The starting design was a 91-residue minibinder that laid its second strand alongside a strand of the target, a RidA family protein from Armatimonadota, with both its helices adding side-chain contacts.

Target: MSKQAVYPNQGGAPVGGAPYTPAVKAGDTVYISGQLGLDPATGKPFEAFEAQVEGAIDGLRRLCEAAGGSLDSIVKTTVFLADLGQFSQLNTIYAKHFDGQVRPARSTFQVAALPLGAAVEIEAVAVIHGG

Starting binder: GERRDVLLVISVRLEGQGDHIYVFVPLRNFDEDDDEDRALVEAAIERTREVLEDAGYEVEGIRAKPFPKRDLDNLTPADYVAAAAELDAES

All structures and binding outcomes here were computed, not measured. Binder residues His20, Tyr22 and Phe24 paired through their backbones with target Thr108 and Gln110. Binder Leu14, Ile21, Val51, Leu52 and Tyr57 covered the target's Leu84/Phe87 patch, while the second helix rested against target Phe80, Phe109 and Val111.

The first step put proline in place of binder Asp19, valine in place of Ile21 and phenylalanine in place of Val23, and predicted binding was far worse. No reliable pose emerged. Proline could not keep the loop's salt bridge to target Arg106, though either strand swap may also have mattered.

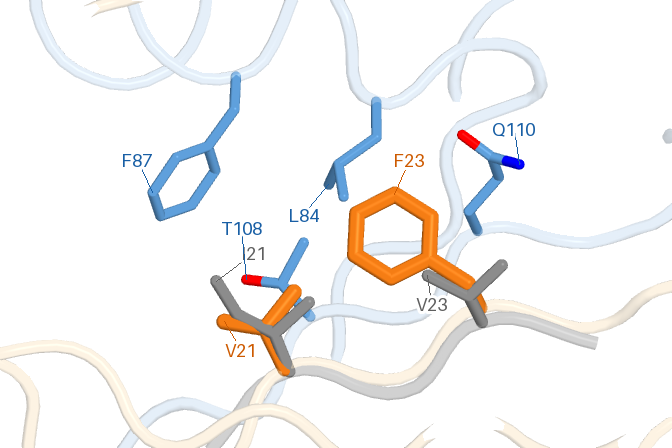
Phe23 and Val21 overlaid on the earlier pose near target Leu84, Phe87 and Gln110, with old side chains gray, new ones orange and target residues blue. Throughout, dashed lines are the polar contacts of just the one model drawn; some don't hold up in repeat predictions, and the text doesn't count them.

With alanines in place of Val23 and Val51 and isoleucine in place of Ala84, the binder was predicted to fall far below the running best. These positions had touched target Gln110, Leu84 and Phe109, respectively. Trimming the valines perhaps removed useful packing, but the new placement was uncertain.

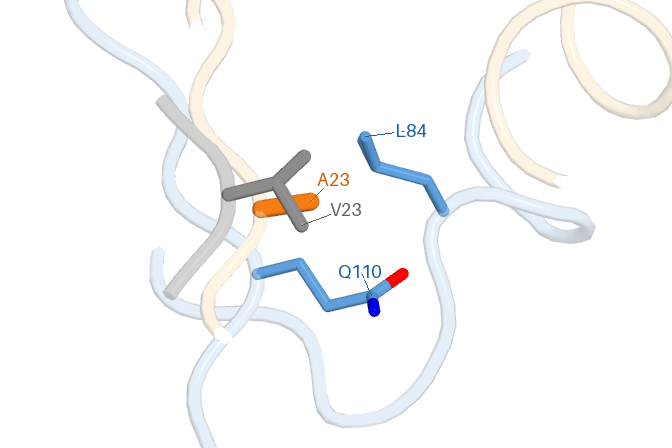
Alanine in place of Val23, near target Leu84 and Gln110.

Modelling isoleucine in place of binder Val25 suggested essentially unchanged binding, and the swap was dropped. Neither side chain made steady target contact from this second-strand position.

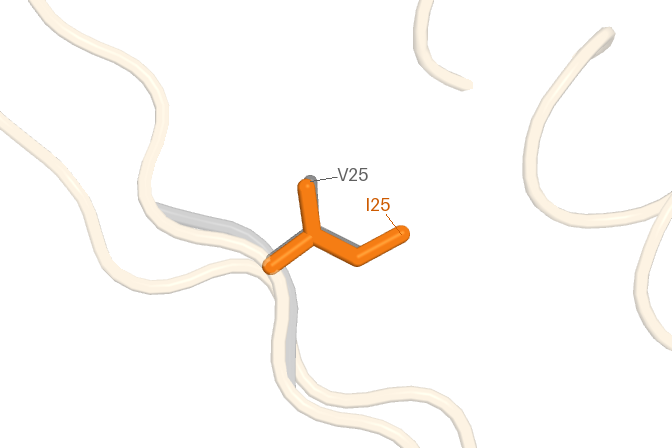
Isoleucine in place of Val25, with no target residue nearby.

Putting glutamine in place of binder Tyr57 loosened the predicted grip. This loop residue still touched target Phe87 but lost its hydrogen bond to Asn91. Tyrosine probably suited the spot by combining a ring for packing with a far-reaching hydroxyl.

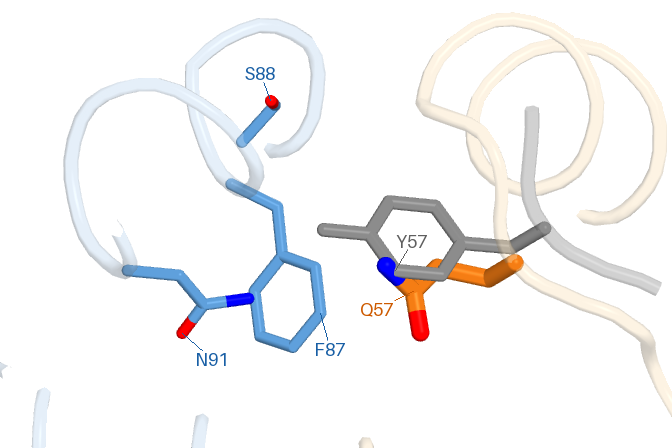
Glutamine in place of Tyr57, near target Phe87, Ser88 and Asn91.

Histidine in place of binder Tyr22, glutamine in place of Val51 and aspartate in place of Val81 were computed to be strongly unfavorable. The binder found no convincing placement, plausibly because burying polar groups against target Phe109 and Leu84 was costly.

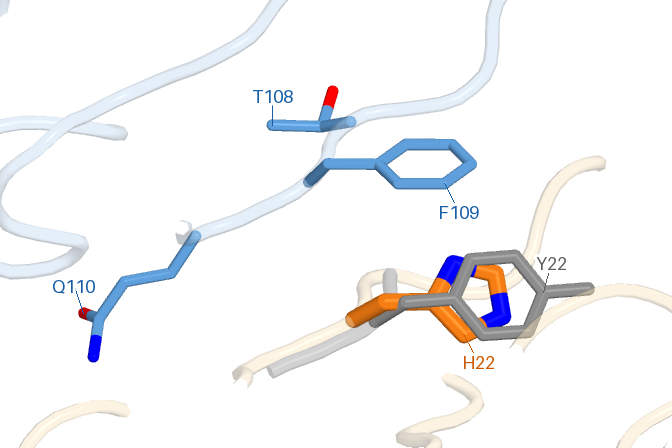
His22 overlaid on the earlier pose near target Thr108, Phe109 and Gln110.

Glycine in place of binder Ser11, glutamine in place of His20 and threonine in place of Val51 gave better predicted binding, making this the running best. Position 11, on the first strand, still lacked steady target contact, Gln20 kept the backbone bond to target Thr108, and Thr51 still met target Leu84. The contacts did not explain the gain.

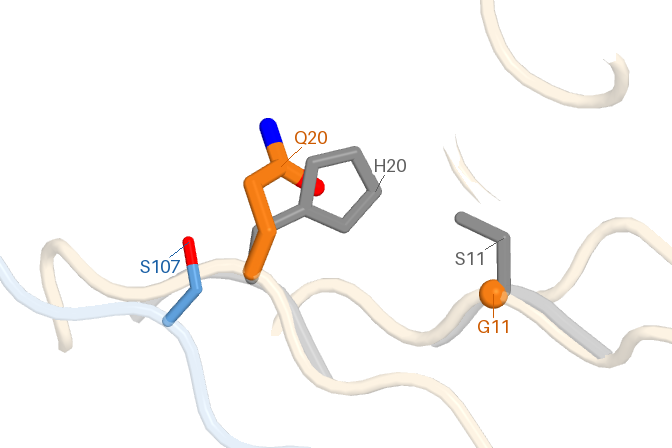
The Gln20 and Gly11 swaps, with target Ser107.

With leucine in place of Tyr22, the binder was predicted to outbind the running best, and the swap was kept. Leucine preserved the strand pairing and the hydrophobic contact with target Phe109. Binder Gln20 gained packing and a hydrogen bond with target Ser107, while binder Val81 and Ala84 eased away from Phe109, suggesting a small shift in seating.

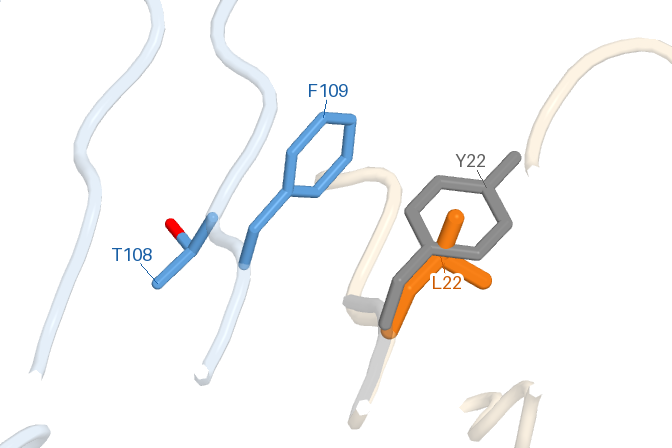
Leucine in place of Tyr22, near target Thr108 and Phe109.

Modelling isoleucine in place of binder Gln17, threonine in place of Ile21 and serine in place of Leu22 suggested far poorer binding, with no dependable pose. Gln17, in a loop, had only grazed the target. The likelier cause was putting small polar residues where the strand had covered target Leu84, Phe87 and Phe109.

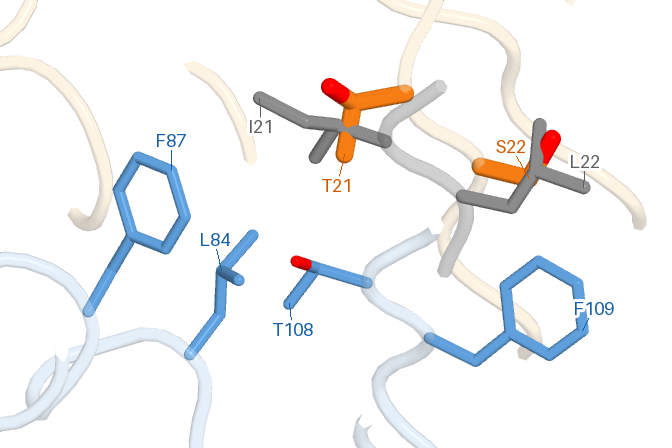
Thr21 and Ser22 overlaid on the earlier pose near target Leu84, Phe87 and Phe109.

Putting phenylalanines in place of binder Leu22 and Val81, with threonine in place of Tyr57, greatly loosened the predicted grip. Phe22 kept its predecessor's contacts, and Phe81 reached target Thr78, Phe80, Phe109 and Glu123. However, binder position 57 lost target Ser88 and Asn91, and binder Asp19 and Gln20 lost hydrogen bonds to the target strand. The extra packing apparently could not compensate.

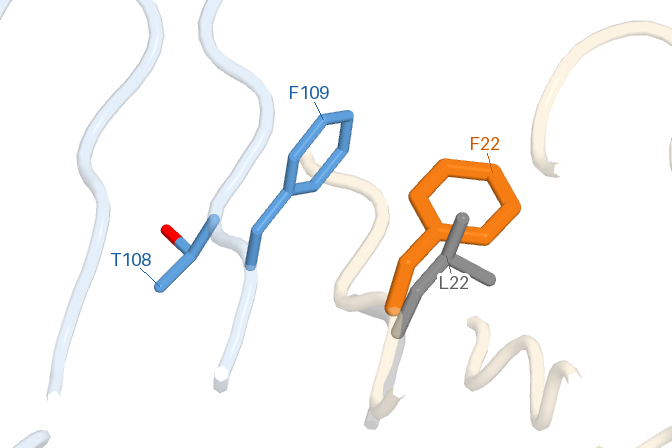
Phenylalanine in place of Leu22, near target Thr108 and Phe109.

Histidine in place of binder Arg13 had little predicted effect and was not kept. This first-strand position had no steady hold on the target before or after.

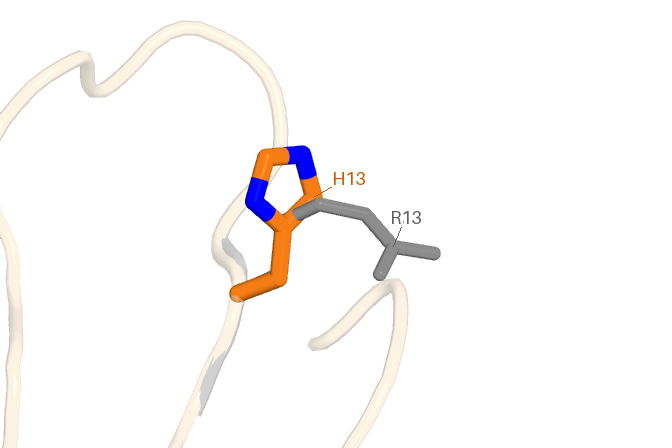
Histidine in place of Arg13, with no target residue nearby.

Tyrosine in place of binder Leu22, valine in place of Phe24 and isoleucine in place of Val25 gave better predicted binding, and all were carried forward. Strand pairing held, binder Val81 and Ala84 regained target Phe109, and Val81 added target Phe80, although binder Gln20 let go of target Ser107. A smaller residue at 24 may have made room for the ring at 22, but no swap was isolated here.

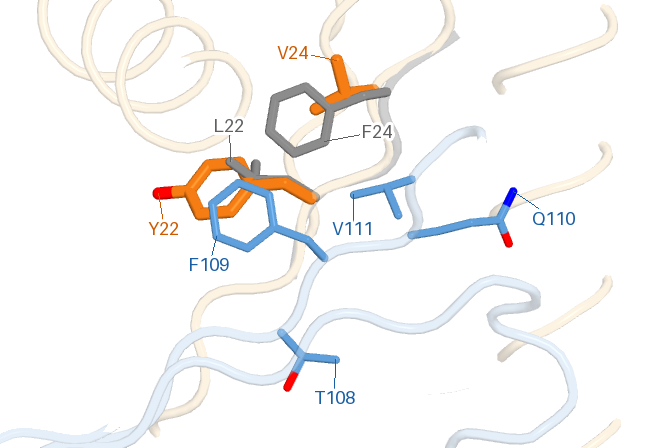
The Tyr22 and Val24 swaps, along target Thr108 to Val111.

With arginine in place of Tyr22, serine in place of Thr48 and tyrosine in place of Leu52, the binder was expected to trail the running best badly, and its pose was unresolved. Arginine brought charge to the contact with target Phe109. In the first helix, tyrosine may have crowded target Leu84, which Leu52 had rested against and Thr48 had only brushed.

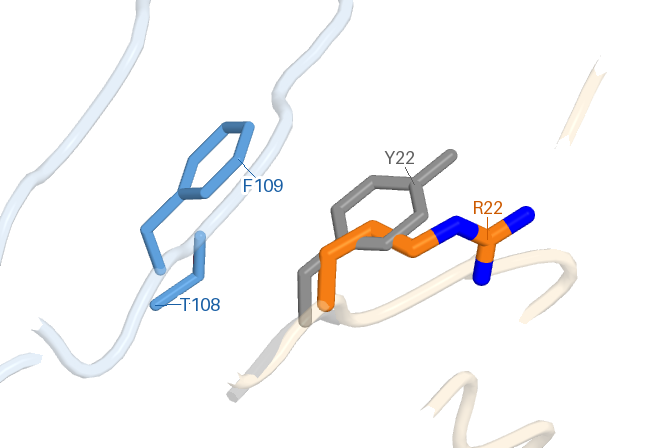
Arg22 overlaid on the earlier pose near target Thr108 and Phe109.

Modelling phenylalanine in place of binder Ile21 suggested poorer binding. The ring kept target Phe87 and reached Thr108 but gave up Leu84, while binder Val81 lost target Phe80. Branched isoleucine seemed to fit between Leu84 and Phe87 better than a flat ring, so hydrophobicity alone was probably not enough.

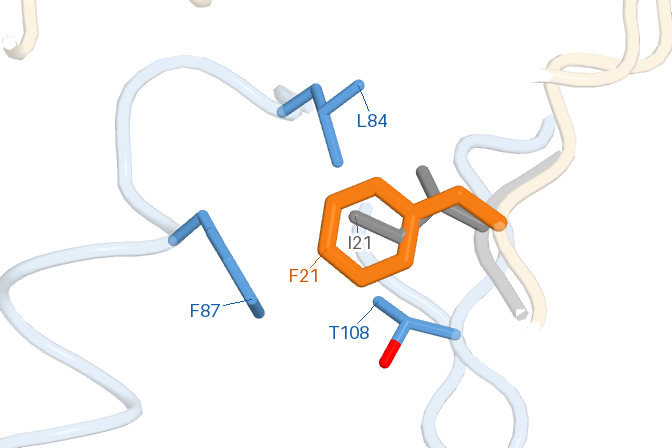
Phenylalanine in place of Ile21, near target Leu84, Phe87 and Thr108.

Putting serine in place of binder Leu14, arginine in place of Leu52 and threonine in place of Val81 sharply weakened the predicted grip and left no trustworthy pose. The old residues had covered target Phe87, Leu84, Phe80 and Phe109, so added polarity likely undermined both hydrophobic patches.

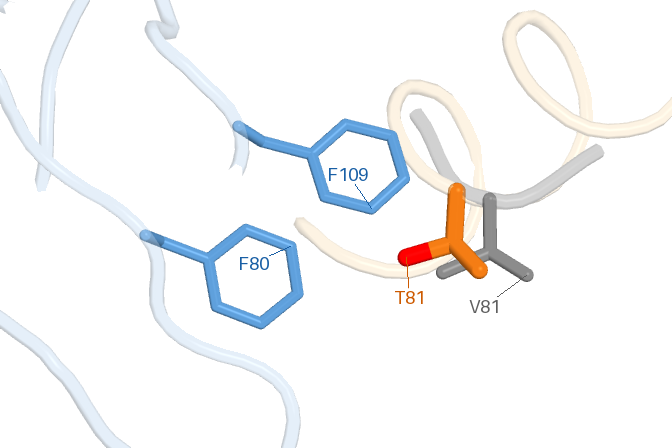
Thr81 overlaid on the earlier pose near target Phe80 and Phe109.

Leucines in place of binder Val24 and Tyr80, with isoleucine in place of Lys65, were computed to be unfavorable. Position 24 kept its contacts, and 65, on the third strand, stayed off the interface. Binder Leu80 missed target Phe109, perhaps lacking tyrosine's reach. Binder Gln20 also lost its backbone bond to target Arg106, and Val81 its contact with target Phe80.

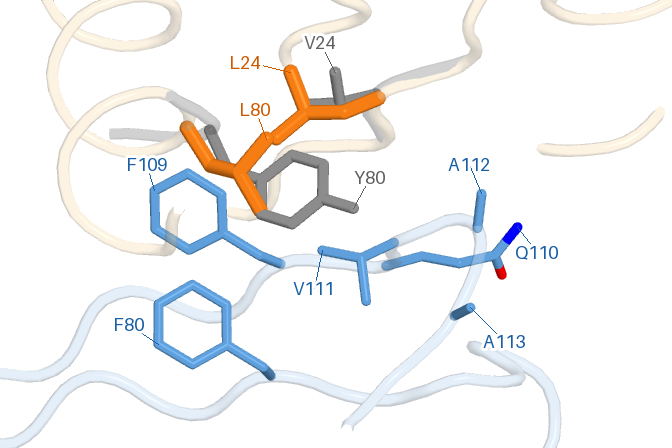
The Leu80 and Leu24 swaps, near target Phe80, Phe109 and Val111.

Arginines in place of binder Glu15 and Pro77, with phenylalanine in place of Leu87, were predicted to be about equivalent to the running best, which stood. Only position 77, in the second helix, steadily touched the target, keeping target Phe80 and adding salt bridges to Glu121 and Glu123. The cost of stripping water from those charges, or binder Tyr80 losing target Phe80, may have cancelled any benefit.

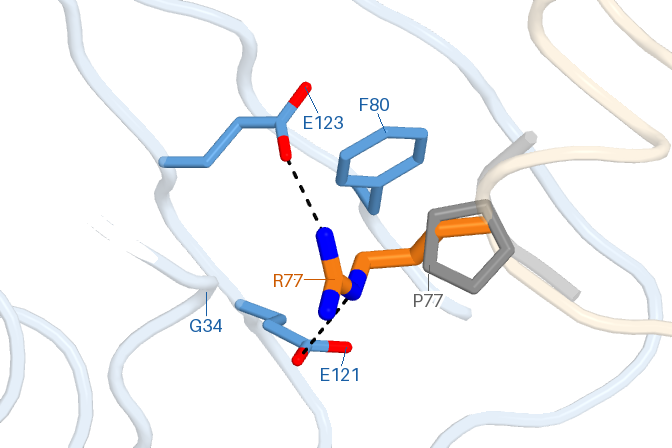
Arginine in place of Pro77, near target Phe80, Glu121 and Glu123.

With proline in place of Leu14, isoleucine in place of Gln20 and histidine in place of Leu52, the binder was predicted to fare far worse and could not be placed reliably. The leucines had covered target Phe87 and Leu84, and Gln20 had paired with the target strand. Proline, lacking a backbone NH, may also have disturbed the binder's first strand.

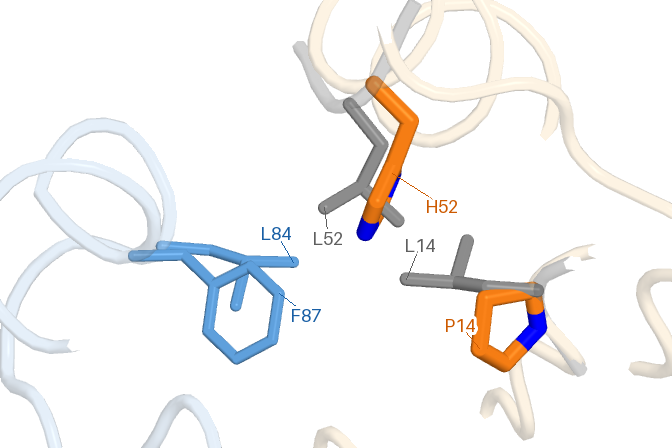
His52 and Pro14 overlaid on the earlier pose near target Leu84 and Phe87.

Modelling arginine in place of binder Asn74 suggested much the same binding, so it was left out. Neither residue steadily engaged the target from this loop, and binder Gln20 lost its backbone bond to target Arg106 without evident cost.

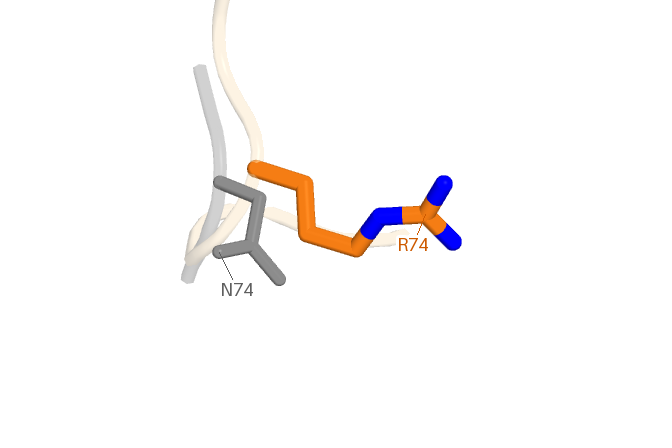
Arginine in place of Asn74, with no target residue nearby.

The best design overall came from the eleventh step and differed from the start by Gly11, Gln20, Val24, Ile25 and Thr51. Its predicted binding was far better than the start's, with a confidently modelled interface.

Final binder: GERRDVLLVIGVRLEGQGDQIYVVIPLRNFDEDDDEDRALVEAAIERTRETLEDAGYEVEGIRAKPFPKRDLDNLTPADYVAAAAELDAES

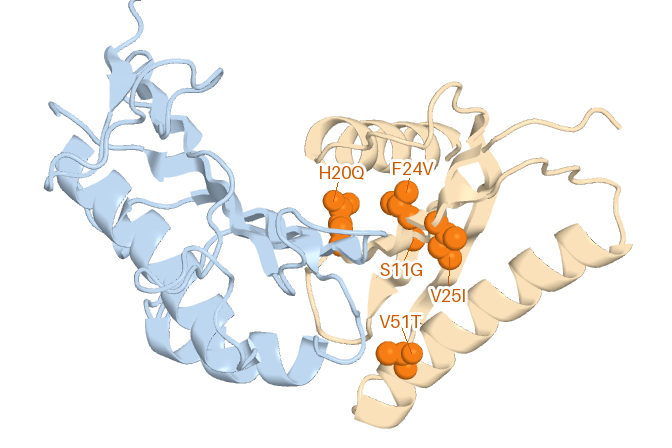
The final complex, with the target pale blue, the binder pale orange and changed side chains as orange spheres.

The predictions favored a binder strand at positions 20 to 24 paired with the backbone of target Arg106, Thr108 and Gln110, with binder Asp19 alongside for a salt bridge. Over target Leu84 and Phe87, they favored branched isoleucine at binder position 21, leucines at 14 and 52, and tyrosine at 57 to reach target Asn91, while threonine was tolerated at 51. Around target Phe109, the best combination was binder Tyr22 with compact Val24, backed by Tyr80, Val81 and Ala84, although leucine beat tyrosine at 22 while Phe24 was present. They argued against a ring at 21, shortening Tyr57, or making several packing residues polar at once, and extra contacts or salt bridges did not guarantee a gain.